Client: The target is a bacterial EthD family reductase: MIKVSVLYPKGENITFDTDYYCNKHIPLAKARFGSTCKKVEVEAGIGEEAPYIAVGNLYFESVEAFQFAFAQHEAELMGDVVNYTNATPVVQMSKVLIS

The starting antibody Fv, numbered sequentially along each chain, is: VH: EVHLLESGGNLVQPGGSLRLSCAASGFPIGLFVISWVRQAPGKGLEWVSGVNGFTGEKDYADAVKGRFTITRDNSKNTLYLQMNSLRAEDTAIYYCAKSKASGGHYYMDSWGQGTLVTVSS VL: DIQMTQSPSSLSASVGDRVTITCQASQDIDDNLAWYQQKPGKAPELRIYDATSLHTGVPSRFSGSGSGTDFTFTISSLQPEDIATYYCQQDDKLPPTFGPGTKVDIK

Consultant: Every structure and outcome here comes from computer modelling and scoring of the interface, and none is confirmed by experiment.

Client: What does H:G53Y + H:A101V do on the heavy chain?

Consultant: It underperforms in silico, so the starting design remains the baseline. H:Y53 only grazes target M93, as the glycine does. H:V101 keeps the alanine's contact with target F70 and its backbone hydrogen bond to target E74, and adds packing against target A71 and E74. These contacts don't explain the decline.

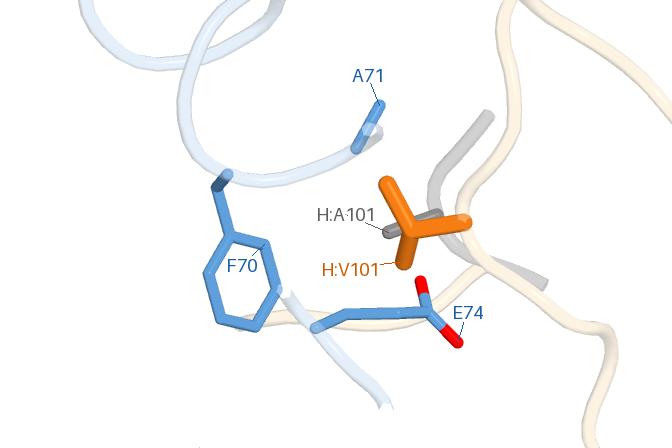
H:A101V beside target F70, A71 and E74, with the old side chain gray, the new one orange and the target's residues blue. Here and below, any dashes link polar atoms that lie close in one sampled model; the text follows the consensus of the predictions, so the two can differ.

Client: How about H:F27R + H:D109Y?

Consultant: Predicted affinity is far lower. In the baseline, H:F27 brushes target M78 and T88, and H:D109 sits near target E74, another negative charge. Removing that repulsion sounds helpful, but the variant has no reliable pose to inspect. The phenylalanine may support CDR-H1 in a way that a charged arginine cannot.

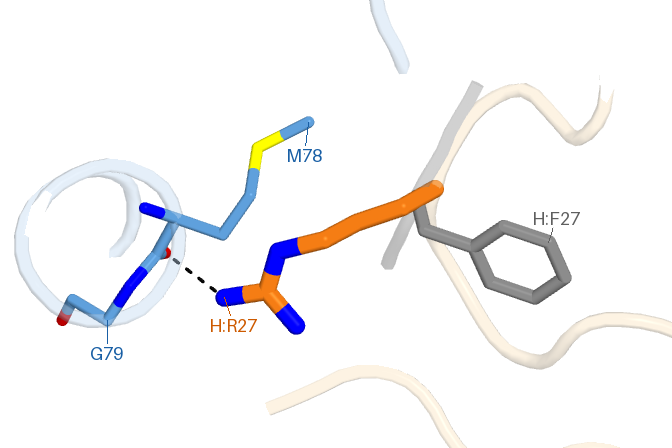
H:F27R near target M78 and G79.

Client: And H:P28Y + H:K100Y?

Consultant: This variant is far inferior by the score. H:P28 nestles against target M78, P89 and V91, while H:K100 scarcely reaches target E74. Neither tyrosine can be placed with confidence. A compact, rigid proline plausibly suits that nonpolar patch better than a large aromatic ring, though either mutation could be responsible.

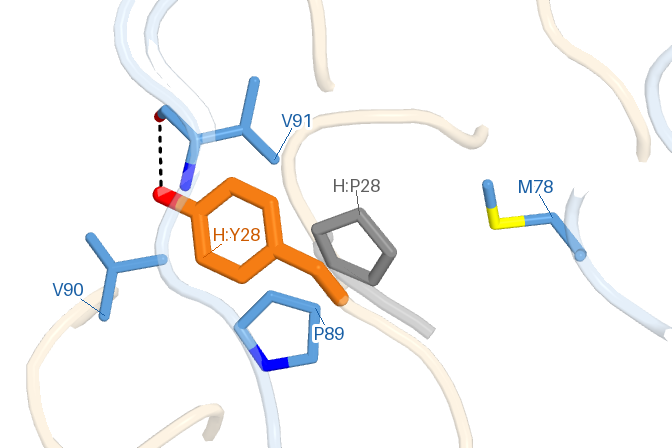
H:P28Y with target M78, P89, V90 and V91.

Client: What happens with H:G26R + H:F54I?

Consultant: The pair is predicted to boost binding and becomes the baseline. H:R26 retains the glycine's backbone hydrogen bond to target T88, and also rests against target N86 and hydrogen-bonds to its backbone. In CDR-H2, H:I54 gives up the phenylalanine's contact with target V63 but keeps target F66, Q67 and M93. Elsewhere, H:F32 gains contact with target M78. A smaller hydrophobic side chain may fit more comfortably at H:54, but the two effects can't be separated.

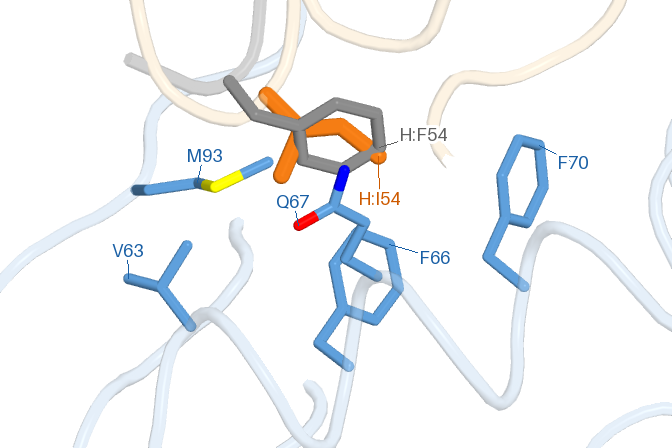
H:F54I among target V63, F66, Q67, F70 and M93.

Client: What about H:P28Y + H:L31D?

Consultant: It underperforms badly in silico, with no dependable pose. Besides replacing the proline that meets target M78, P89 and V91, it removes H:L31 from target F66, F70 and V91. An aspartate there would probably have to shed water without finding a partner for its charge.

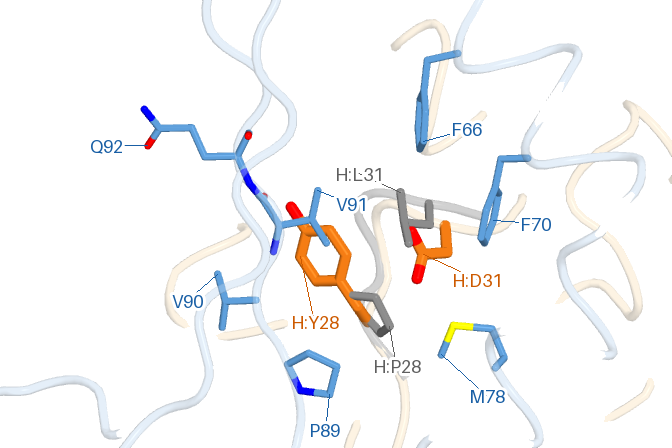
H:P28Y + H:L31D laid onto the baseline pose, with target F66, F70, M78, P89 and V91.

Client: How does H:G30L + H:F32P fare?

Consultant: Predicted affinity is much lower. H:G30 only skims target M93, whereas H:L30 packs against target V91, and framework residue H:N74 gains a hydrogen bond to that valine's backbone. However, H:P32 loses the phenylalanine's contacts with target F70, E74 and M78. That loss, perhaps with a distorted loop, seems to outweigh the gains.

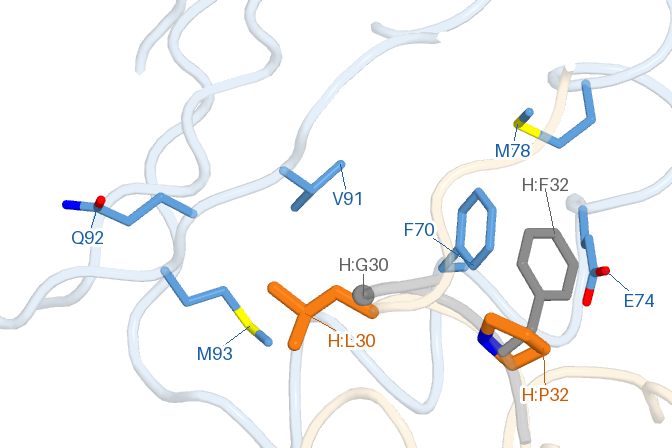
H:G30L + H:F32P near target F70, E74, M78, V91 and M93.

Client: And H:L31V + H:I54L?

Consultant: The variant is inferior by the score. H:V31 still meets target F66, F70 and V91, and H:L54 still meets target F66, Q67 and M93. With the partners unchanged, the contacts offer no explanation, although length and branching may affect how snugly these side chains fit.

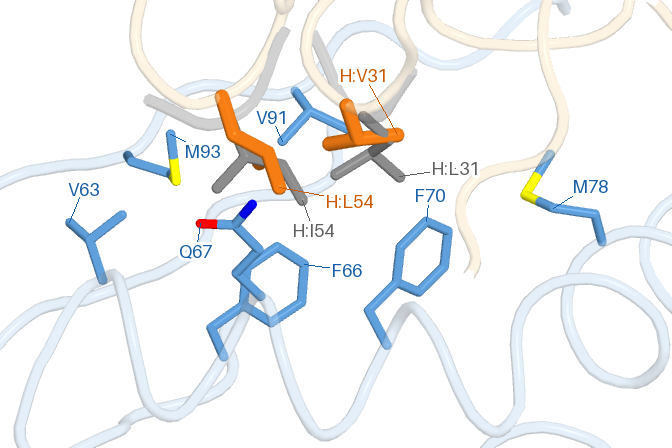
H:L31V + H:I54L with target F66, Q67, F70, V91 and M93.

Client: What comes of H:F27Y + H:G30N?

Consultant: It is predicted to diminish binding. Both original residues touch the target only lightly. H:Y27 now leans on target M78, and H:N30 packs against target V91 and hydrogen-bonds to its backbone. The added contacts leave the result unexplained, but glycine may allow a loop shape that larger residues strain.

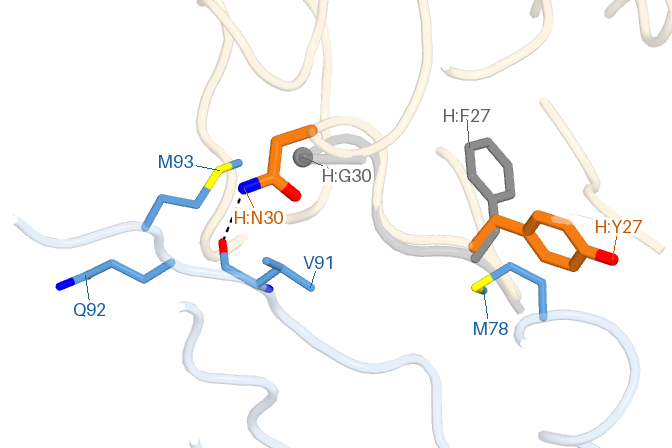
H:F27Y + H:G30N beside target M78, V91, Q92 and M93.

Client: How does H:L31E + H:A101F compare?

Consultant: By the score it is far inferior, and its pose is uncertain. Glutamate brings a charge to where leucine meets target F66, F70 and V91. Phenylalanine adds bulk where alanine already lies against target F70 and E74. Either could disrupt the fit.

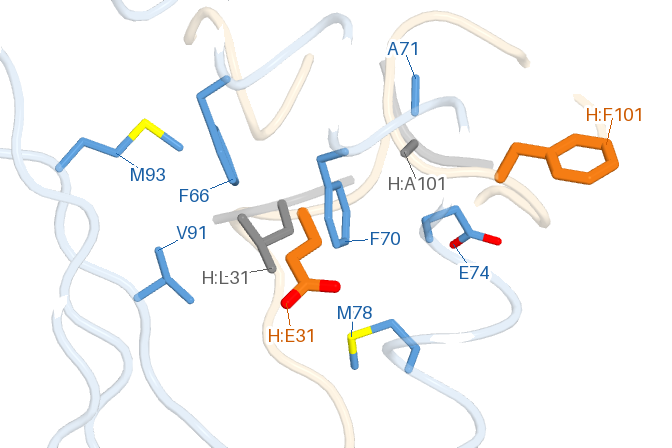
H:L31E + H:A101F laid onto the baseline pose, with target F66, F70, E74 and V91.

Client: What about H:R26T + H:P28L?

Consultant: That pair is predicted to diminish binding sharply, and no trustworthy pose emerges. It replaces both the arginine that reaches target N86 and T88 and the proline on target M78, P89 and V91. Leucine is also nonpolar, so the proline's shape and rigidity may matter, though H:P28L isn't tested alone.

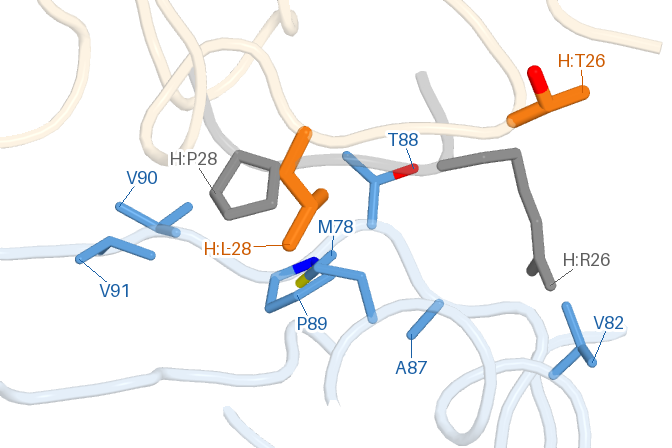
H:R26T + H:P28L near target M78, T88, P89 and V91.

Client: And H:F32L + H:S102Q?

Consultant: Predicted affinity is lower. H:F32 contacts target F70, E74 and M78, and H:S102 hydrogen-bonds to target Q67, but neither replacement holds a lasting contact. H:A101 also loses target F70, while H:F27 settles against target M78, apparently too little to compensate.

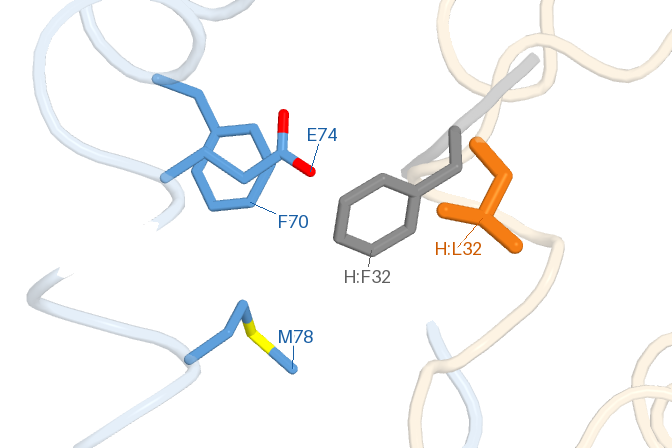
H:F32L with target F70, E74 and M78.

Client: What does H:F32V do alone?

Consultant: It underperforms in silico. Valine keeps none of the ring's contacts with target F70, E74 and M78. H:A101 again loses target F70, though it gains a backbone hydrogen bond to target Q67. This isolates H:32 and suggests that a short aliphatic side chain lacks the reach needed there.

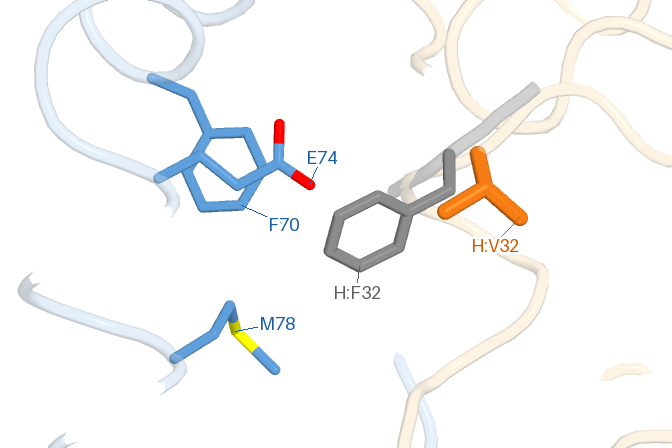
H:F32V beside target F70, E74 and M78.

Client: What does H:G103P do alone?

Consultant: It outperforms the baseline in silico and is carried forward with H:G26R + H:F54I. Like the glycine, H:P103 only grazes target Q67. The changes lie elsewhere: H:N74 gains a hydrogen bond to the backbone of target V91, and H:F32 loses target F70. Proline restricts the backbone, so it may stiffen CDR-H3 or shift how the antibody sits.

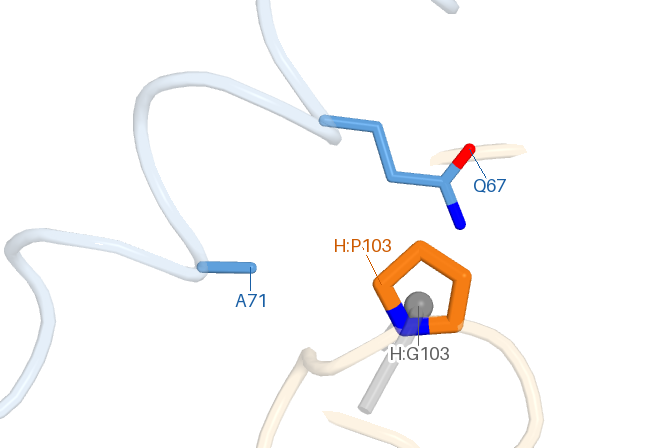
H:G103P near target Q67 and A71.

Client: How about H:G30N + H:L31I?

Consultant: Predicted affinity is far lower. H:N30 again turns a glancing contact into packing and a hydrogen bond with target V91. H:I31 keeps target F70 and V91 but loses target F66, H:P28 loses target M78, and the H:N74 hydrogen bond disappears. H:F32 regains target F70, and H:K98 forms a salt bridge with target E74, though the like-charged H:D109 also comes close. The disturbed hydrophobic packing probably costs more than the new contacts return.

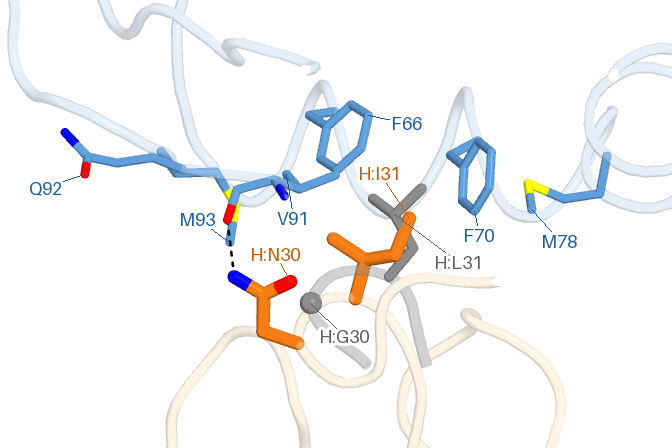
H:G30N + H:L31I with target F66, F70, M78 and V91.

Client: What happens with H:R26G + H:F32Y?

Consultant: This variant is superior by the score and becomes the baseline. Restoring glycine gives up the hydrogen bonds to target N86 and T88. H:Y32 keeps the phenylalanine's packing against target E74 and adds a hydrogen bond to it. It loses target M78, which H:L31 picks up. A tyrosine hydroxyl suits a carboxylate, making it the likelier source of the gain, although neither mutation is isolated.

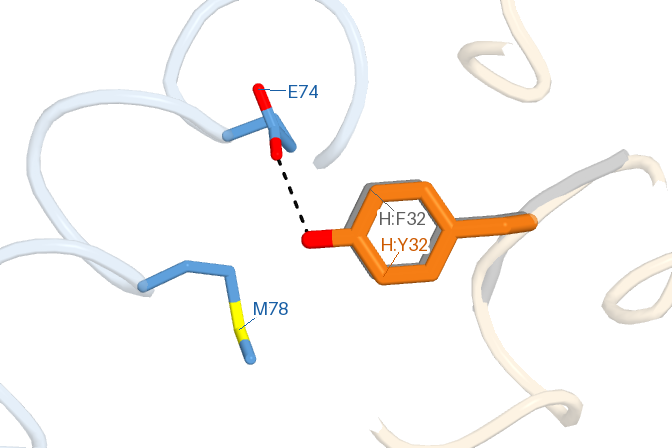
H:F32Y beside target E74 and M78.

Client: And H:N52D + H:I54F?

Consultant: It underperforms by a wide margin in silico. H:D52 loses the asparagine's faint contact with target Q67, while H:F54 adds target V63 to the isoleucine's partners. H:A101 and H:P103 gain packing against target F70 and Q67, respectively. However, H:P28 and H:L31 both lose target M78, and H:N74 loses its hydrogen bond. The larger ring may push CDR-H1 out of place, or the new charge may be unfavorable.

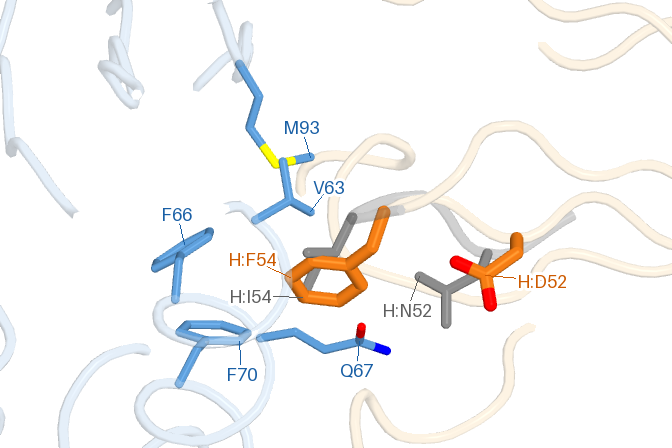
H:N52D + H:I54F among target V63, F66, Q67, F70 and M93.

Client: What does H:I54P do?

Consultant: It is predicted to diminish binding, so the baseline stands. Proline keeps the isoleucine's contacts with target Q67 and M93 but not F66, and H:L31 loses target M78. Proline is probably too short here, or too restrictive for the loop.

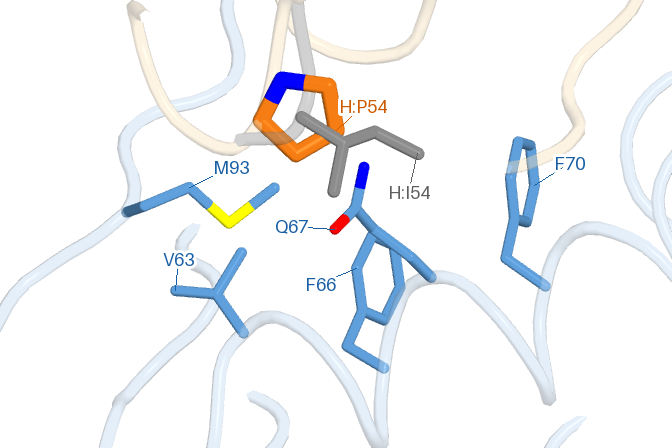
H:I54P with target V63, F66, Q67, F70 and M93.

Client: Which design is best overall?

Consultant: It carries H:F32Y + H:F54I + H:G103P, with H:26 back to glycine. Its predicted affinity is far higher than the starting design's, and its interface is modelled with confidence: VH: EVHLLESGGNLVQPGGSLRLSCAASGFPIGLYVISWVRQAPGKGLEWVSGVNGITGEKDYADAVKGRFTITRDNSKNTLYLQMNSLRAEDTAIYYCAKSKASPGHYYMDSWGQGTLVTVSS VL: DIQMTQSPSSLSASVGDRVTITCQASQDIDDNLAWYQQKPGKAPELRIYDATSLHTGVPSRFSGSGSGTDFTFTISSLQPEDIATYYCQQDDKLPPTFGPGTKVDIK

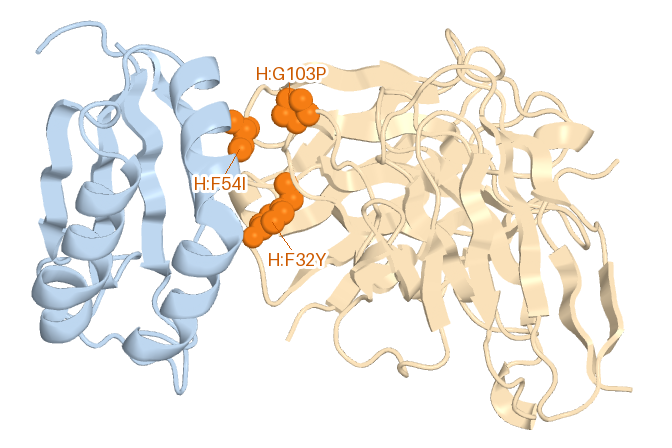
The final complex, with the target pale blue, the binder pale orange and the side chains that differ from the start as orange spheres.

Client: So what does this target want from a binder?

Consultant: The predictions favor closely fitted hydrophobic side chains on the heavy chain. These are a compact proline at H:28 against target M78, P89 and V91, leucine at H:31 against target F66, F70, M78 and V91, and isoleucine at H:54 against target F66, Q67 and M93. At H:32 they favor an aromatic ring, apparently best as a tyrosine that hydrogen-bonds to target E74.

Around that core, H:N74 hydrogen-bonds to the backbone of target V91, and the small H:A101 makes a backbone hydrogen bond to target Q67. Proline at H:103 and glycine at H:30 seem to help through loop shape.

The predictions argue against short aliphatic residues at H:32 and proline at H:54. Less certainly, since the evidence comes from paired mutations, they also discourage acidic or beta-branched residues at H:31, added bulk at H:28, H:30 or H:101, and replacing H:F27. Extra contacts alone don't ensure higher predicted affinity, especially when they unsettle the packing of CDR-H1.